# Swapping residues in an antibody Fv against a bacterial DUF4258 protein

A loop phenylalanine was the most distinctive residue of this site on the target, a bacterial DUF4258 domain-containing protein. The site also took in strands bearing aliphatic side chains and a helical stretch rich in arginine and glutamate. The binder was an antibody Fv. Nothing here was measured: every structure and every outcome was computed.

Target sequence: MAVRFHPHAQERMSERGATEDEVKATVQQGEQFAAKFGRTGFRRNFALDGEWRGRHYKTKQVEAYAAQEGTDWLVITVITRFF

Starting Fv: VH: EVQLQESGPSLVKPSQTLSLTCSVTGDSITYFAWSWIRKFPGNKLEYMGYIDLNGNTSYHPSLKSRISITRDTSKNQYYLQLNSVTTEDTATYYCARDGDNYWGQGTSVTVSS VL: DIVLTQSPATLSVTPGDSVSLSCRASQSVDPYLHWYQQKSHESPRLLIKYAIDRSSGIPSRFSGSGSGTDFTLSINSVETEDFGMYFCQQDATDTITFGGGTKLEIK

Predicted complex (target, then binder):
Amino acid sequence: MAVRFHPHAQERMSERGATEDEVKATVQQGEQFAAKFGRTGFRRNFALDGEWRGRHYKTKQVEAYAAQEGTDWLVITVITRFF
Amino acid sequence: EVQLQESGPSLVKPSQTLSLTCSVTGDSITYFAWSWIRKFPGNKLEYMGYIDLNGNTSYHPSLKSRISITRDTSKNQYYLQLNSVTTEDTATYYCARDGDNYWGQGTSVTVSS
Amino acid sequence: DIVLTQSPATLSVTPGDSVSLSCRASQSVDPYLHWYQQKSHESPRLLIKYAIDRSSGIPSRFSGSGSGTDFTLSINSVETEDFGMYFCQQDATDTITFGGGTKLEIK
């Protein structure tokens, strides 16, 4: 199983502070759920204990939204939450 | 850069079928939902329906008996068919990629005898 | 389906004025309420997504607020390029709907 990134997702990852490794781990090891428009969602929390945009957070949650390509996944977008 | 362009007739007679094409460049249509929206005289918008990344559709209930949205991923196009048109279907028709800000320029369709 | 009621139908203002446009939903749509602008002879342009999130490239004078069934688009210090139609849209269900629109026009 390969995880690929649509250019749209790469832009969102940069803007929202999600690394490729975090997104790959989210798709491979995260909680899977049905998302809007026929997409598949994946969610995973990561220990951060660090700063994002000048504020300290304990946890980064990554959500990846993907389309299936055979046995592989194409990530279309990501959302991050910090807490 | 993603671009959408509507094409089809500008004049259709009552009771006929309106058929429109949206041609998409700059990205594959496979991975997003794609919609048709129309703007009536008097500046009212109606969301007609969408086709999702699996080819499944959802339509506005008022149109469900006469609307069809389909796609051809090999041509990177998706289509609107609206059966049994009346003068009340006169509008500007837009194609759009759902979830972001990509819209076609719109195509004006008049239904008249 | 979910009915979105926009008020007022028309706002007549002078450039520099600040305005608020209302969108009221027949049931909760949180957070799936979006705002579009449409100028004459142009396609709709997404301003605000998810009630409060300004779309890329949208000036900071536009802001969204509200929750549940009551939502507001605010424009601080209206500029001449802001005149046109404003629509709210919900996609909380598979039946996506627009509000009736508010026309922002020069006084």

Numbering runs sequentially along each chain, not by an antibody scheme. Binder residues carry VH or VL, and unprefixed residues are the target's. Each candidate was made from, and compared with, the best design so far, called the parent.

## VH A33->L

With VH A33->L in CDR-H1, the Fv was predicted to bind worse. The alanine had rested against target F37. Leucine may have crowded that ring in this parent, but the candidate had no reliable pose to show it.

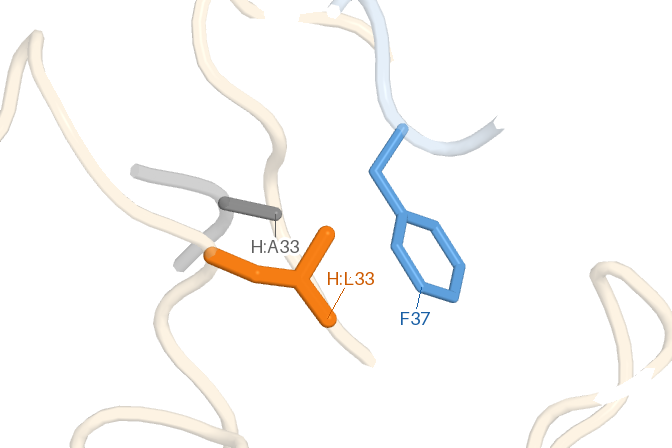
VH A33->L beside target F37, with the old side chain gray, the new one orange and target residues blue. The close-ups each come from a single predicted structure, whose polar contacts are dashed; the text counts only contacts that most of the models share.

## VH F32->V

The VH F32->V candidate underperformed the parent in predicted binding. This CDR-H1 phenylalanine had lain against H6 and I76. Valine was perhaps too short to span them, though its placement was uncertain.

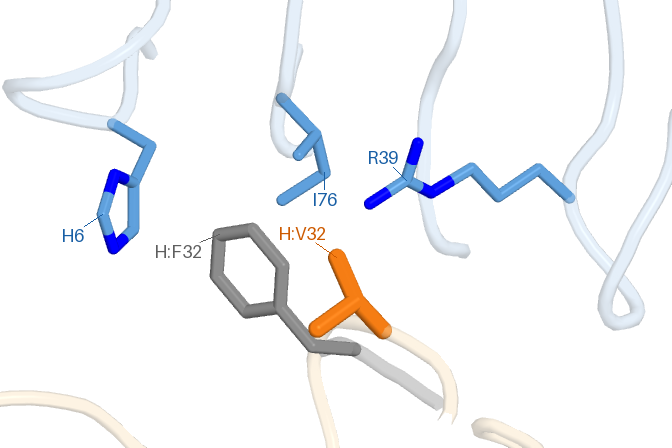
VH F32->V laid onto the parent's pose, with target H6, R39 and I76.

## VH D98->W

By the model's reckoning, VH D98->W in CDR-H3 made a weaker binder. The aspartate had touched F37. No dependable pose emerged, so the indole's bulk and the lost charge both remained possible causes.

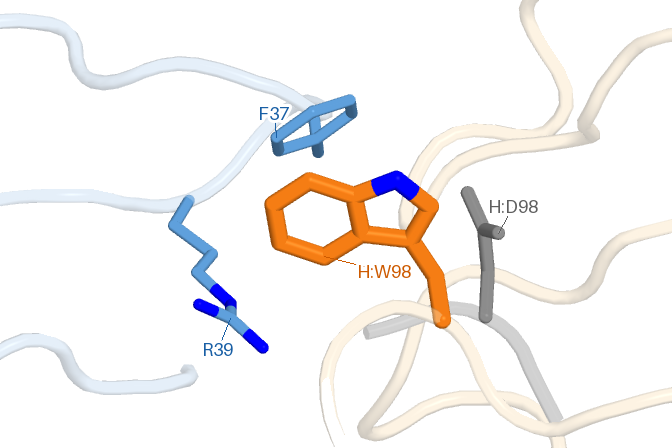
VH D98->W with target F37 and R39.

## VH Y31->F, VH A33->Q and VH Y50->V

When VH Y31->F, VH A33->Q and VH Y50->V were combined, predicted binding was far worse. VH Y31 had covered A67, E69, L74 and I76 and hydrogen-bonded to E69, while the other two had flanked F37. The swaps removed a hydroxyl, enlarged a small side chain and deleted a ring. The complex was uncertain, and no single swap could be blamed.

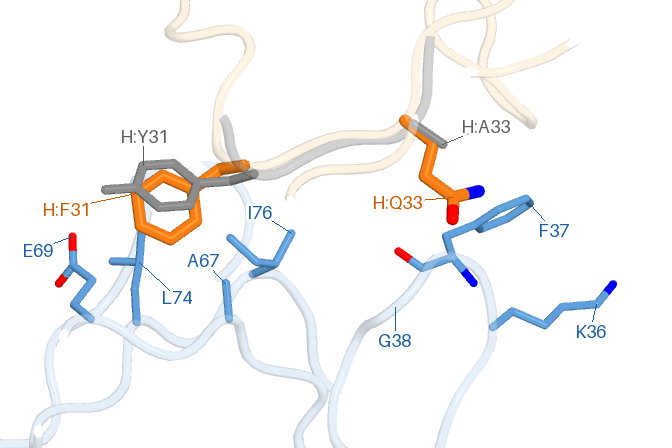
VH Y31->F and VH A33->Q laid onto the parent's pose, near target F37, A67, E69, L74 and I76.

## VH D27->R, VH L53->F and VL D91->Y

With VH D27->R, VH L53->F and VL D91->Y, modelled binding fell short of the parent's. All three original residues had made hydrogen bonds: VH D27 to H6, VH L53 backbone to backbone with F37, and VL D91 through its backbone to K36. Larger side chains may have disturbed these, but the candidate could not be placed reliably.

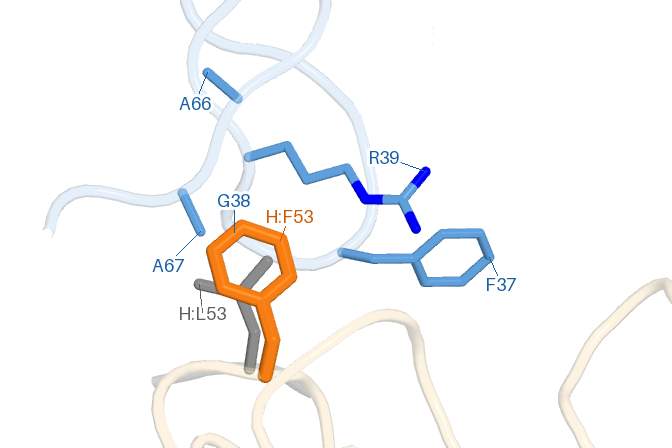
VH L53->F laid onto the parent's pose, near target F37, G38, R39 and A67.

## VH D27->W

The model rated VH D27->W, in CDR-H1, about as good a binder as the parent. A hydrogen bond to H6 gave way to packing across H6, P7 and H8, and the VH Y31 backbone gained a hydrogen bond to R39. The trade apparently came out even, and the starting design remained the parent.

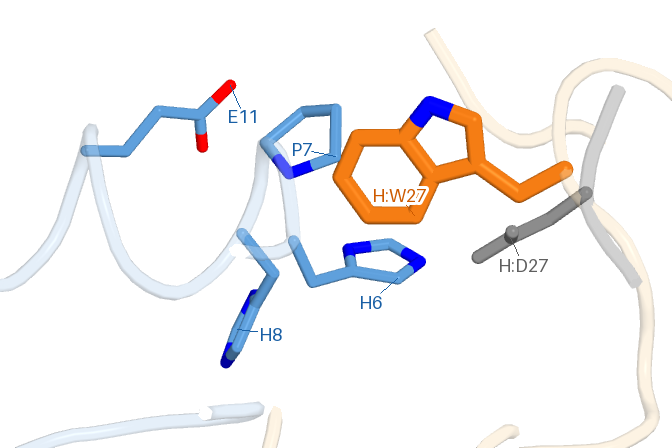
VH D27->W with target H6, P7, H8 and E11.

## VL Y50->E

Once VL Y50->E was made in CDR-L2, the Fv was predicted to bind better. The tyrosine had made no lasting contact, whereas glutamate formed salt bridges with R12 and R16. Nearby, VL K49 settled against R12 and paired with E15, and VL D53 paired with R16. Complementary charge seemed to have recruited the target's helix, and this candidate became the parent.

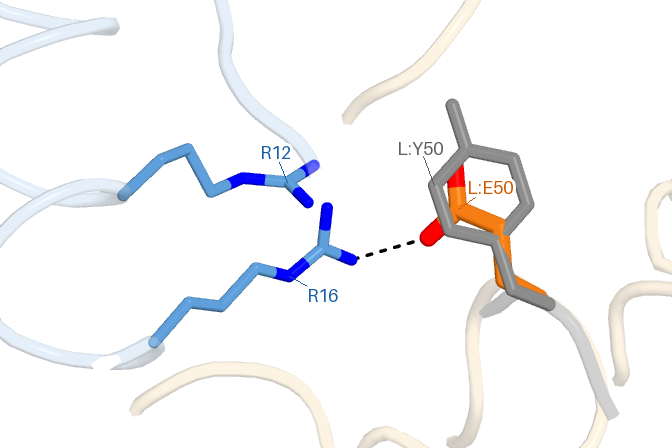
VL Y50->E with target R12 and R16, the old binder laid onto the new pose.

## VH A33->L on the new parent

The VH A33->L candidate's computed binding trailed the new parent's. Leucine still met F37, and VL D91 now did too, but VH D98 left the ring and VH L53 lost its backbone hydrogen bond to F37. The added bulk probably shifted the target loop without enough compensation.

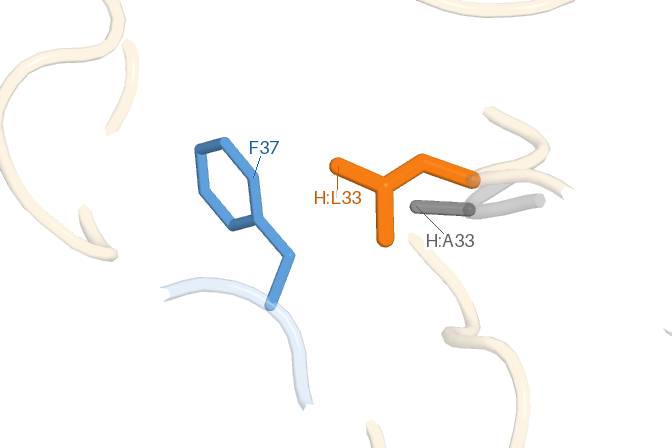
VH A33->L with target F37.

## VL D53->E

As modelled, VL D53->E in CDR-L2 bound about as well as the parent. The longer acid kept the bridge to R16 but approached the like-charged E15. VL K49 lost its packing against R12 and neared R16, while VH N54 gained a hydrogen bond to the G38 backbone. Extra reach seemed to bring no net benefit, and the swap was not kept.

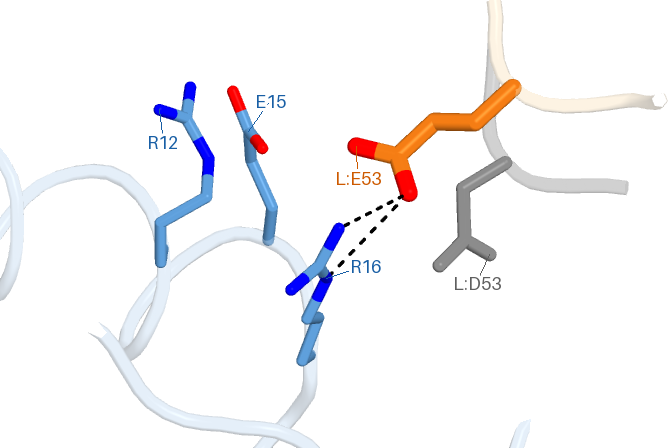
VL D53->E with target R12, E15 and R16.

## VH F32->L

With VH F32->L, the Fv was expected to bind worse. Leucine touched H6, H8 and I76, as phenylalanine had. Elsewhere, VH Y31 reached H6, VH N54 bonded to the G38 backbone and VL D53 paired with target R53. However, VH L53 lost its backbone bond to F37, which may have outweighed those gains in this parent.

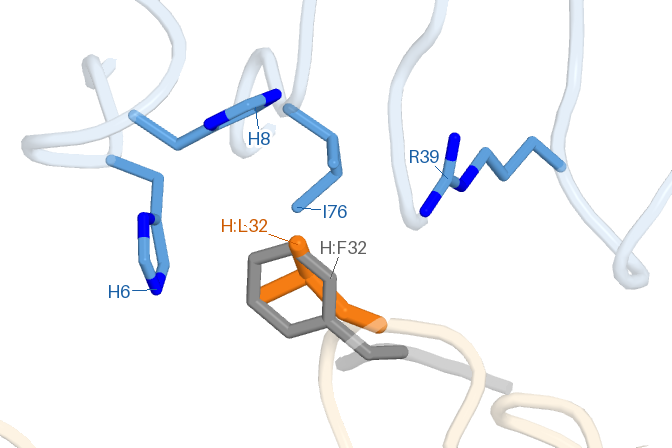
VH F32->L with target H6, H8, R39 and I76.

## VH Y50->F

Predicted binding of the VH Y50->F candidate paralleled the parent's. Either ring at this CDR-H2 position lay against F37, suggesting that the hydroxyl was dispensable. VH N54 gained a bond to the G38 backbone, while VL D53 drew near the like-charged E15. The parent was retained.

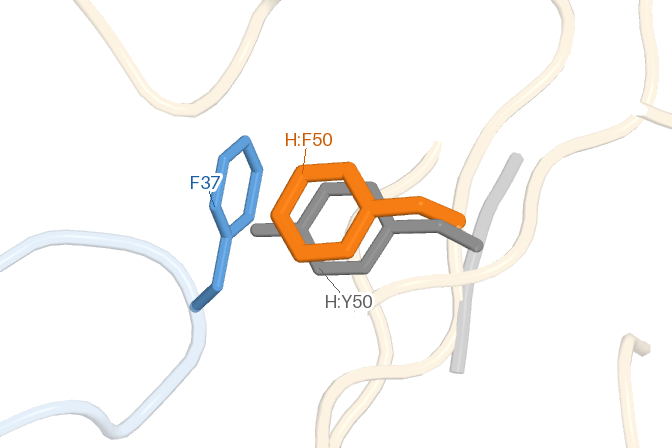
VH Y50->F with target F37.

## VH F32->Y, VH D98->N and VL D91->E

By the model's reckoning, VH F32->Y, VH D98->N and VL D91->E together gave a weaker binder. Tyrosine hydrogen-bonded to H6 but left H8, and asparagine stayed against F37. Glutamate touched F37 and kept the backbone bond to K36, but not the salt bridge. VL K49 also let go of R12 and E15. The lost ion pairs were a plausible cause, though no swap was tested separately.

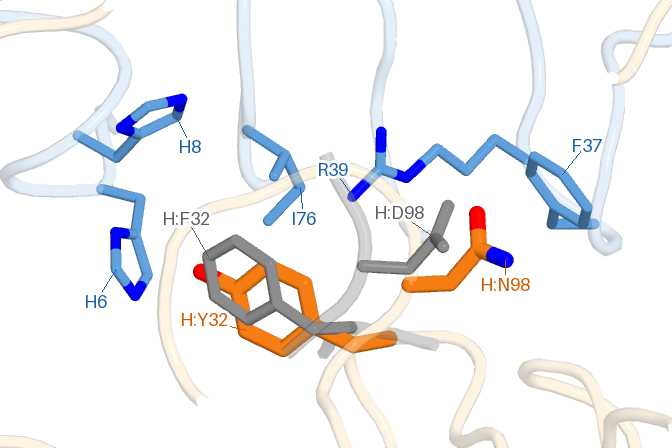
VH F32->Y and VH D98->N with target H6, H8, F37, R39 and I76.

## VH Y50->I

After VH Y50->I, the Fv was predicted to bind about equally well. Isoleucine took over the tyrosine's contact with F37, so hydrophobic surface apparently sufficed without a ring. The swap was not carried forward.

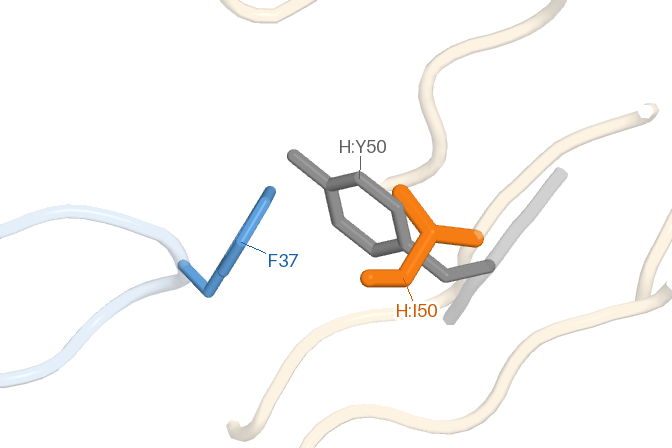
VH Y50->I with target F37.

## VH D27->N, VH L53->M and VH N54->Y

The candidate with VH D27->N, VH L53->M and VH N54->Y greatly underperformed the parent in computed binding. VH D27 had bonded to H6, VH L53 had lain along F37, G38 and R39, and VH N54 had only grazed G38. Without a trustworthy pose, the contacts could not explain so large a loss.

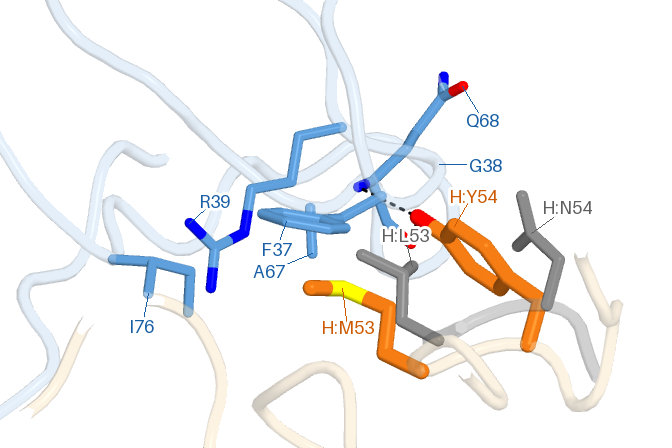
VH L53->M and VH N54->Y near target F37, G38, R39 and A67.

## VH F32->L, VH A33->L and VH D98->E

The model judged VH F32->L, VH A33->L and VH D98->E together a far stronger binder than the parent. The leucines kept their predecessors' partners: H6, H8 and I76 for VH L32, and F37 for VH L33. Where aspartate had touched F37, the longer glutamate formed a salt bridge with R39. VH D100 paired with R12, albeit near E15, and VL Y32 reached I79. VH L53 lost its backbone bond to F37 and its contact with R39.

Each leucine alone had lowered predicted binding, so their effects depended on context. The new ion pairs may have paid for a rearranged interface, but VH D98->E was never tried alone and could not take sole credit. All three swaps passed into the parent.

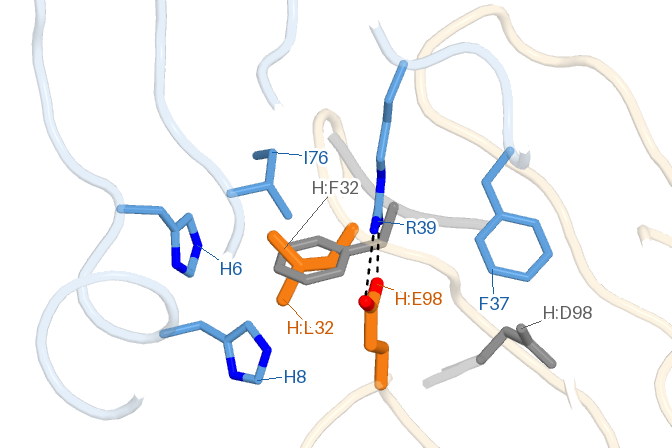
VH F32->L and VH D98->E with target H6, H8, F37, R39 and I76.

## VH L53->Q

With VH L53->Q in CDR-H2, predicted binding improved. In this parent, leucine had merely leaned on G38 and A67. Glutamine kept the A67 contact and hydrogen-bonded to R39 and the backbone of F37 and G38. An amide both donates and accepts hydrogen bonds, which probably suited this polar loop edge. Although VH Y31 lost its hold on E69, the candidate became the parent.

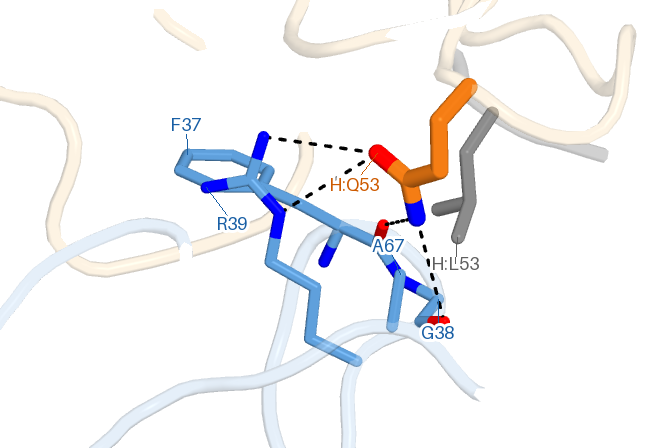
VH L53->Q with target F37, G38, R39 and A67.

## VH D100->L, VL A92->Y and VL D94->T

Modelled binding with VH D100->L, VL A92->Y and VL D94->T fell below the parent's. Leucine removed an acid from beside E11 and E15, but gave up the bridge to R12 and found no stable partner. VL E50 and VL D53 paired with R12 instead. In CDR-L3, tyrosine only brushed K36, as alanine had, and threonine replaced a hydrogen bond to the F37 backbone with packing, while VL D91 lost contact with F37. The forfeited polar contacts may have mattered most, and the parent stood.

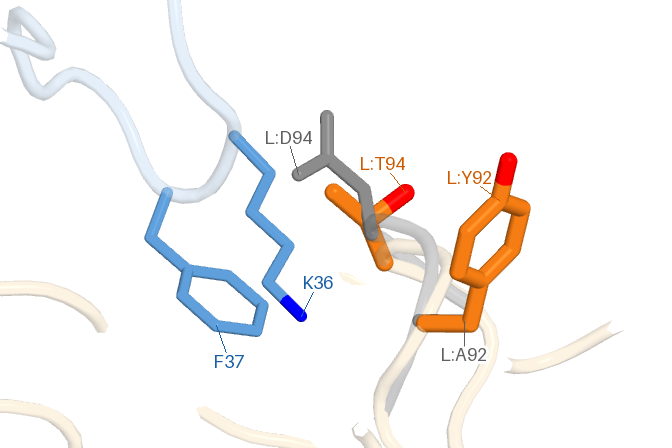
VL D94->T and VL A92->Y with target K36 and F37.

## The resulting Fv

The best design carried VL Y50->E, VH F32->L, VH A33->L, VH D98->E and VH L53->Q. It was predicted to bind far better than the start, with a confidently modelled interface.

Final Fv: VH: EVQLQESGPSLVKPSQTLSLTCSVTGDSITYLLWSWIRKFPGNKLEYMGYIDQNGNTSYHPSLKSRISITRDTSKNQYYLQLNSVTTEDTATYYCAREGDNYWGQGTSVTVSS VL: DIVLTQSPATLSVTPGDSVSLSCRASQSVDPYLHWYQQKSHESPRLLIKEAIDRSSGIPSRFSGSGSGTDFTLSINSVETEDFGMYFCQQDATDTITFGGGTKLEIK

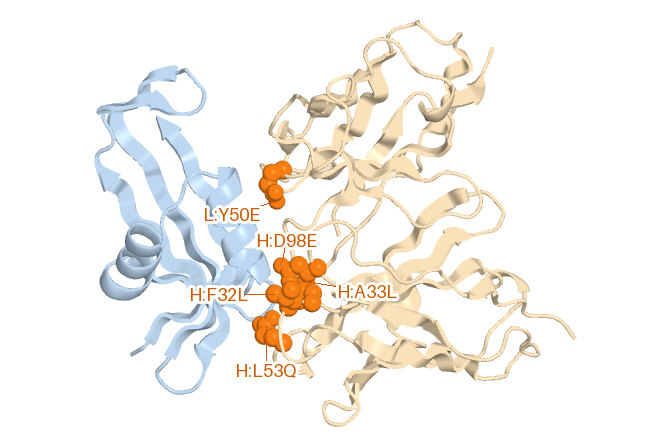
The whole final complex, with the target pale blue, the binder pale orange and side chains that differ from the start as orange spheres.

## What the target wanted from a binder

The predictions favored hydrophobic packing around F37, supplied by VH L33, VH Y50 and VL I96; phenylalanine or isoleucine had also served at VH 50. A second patch set VH Y31 and VH L32 against H6, H8, L74 and I76. The backbone of the F37 loop suited hydrogen-bonding side chains, namely VH Q53 and VL D94.

They also favored acids facing the target's basic residues: VH E98 at R39, VH D100 at R12, VL E50 at R16, VL D53 at R53 and VL D91 at K36. VL K49 supplied the opposite charge for E15.

The predictions argued against valine at VH 32, tryptophan at VH 98, and combinations that stripped away salt bridges or put new aromatic bulk at VH 53 or VH 54. Leucine at VH 32 or VH 33 was disfavored alone, and was favored only when both came together with VH E98.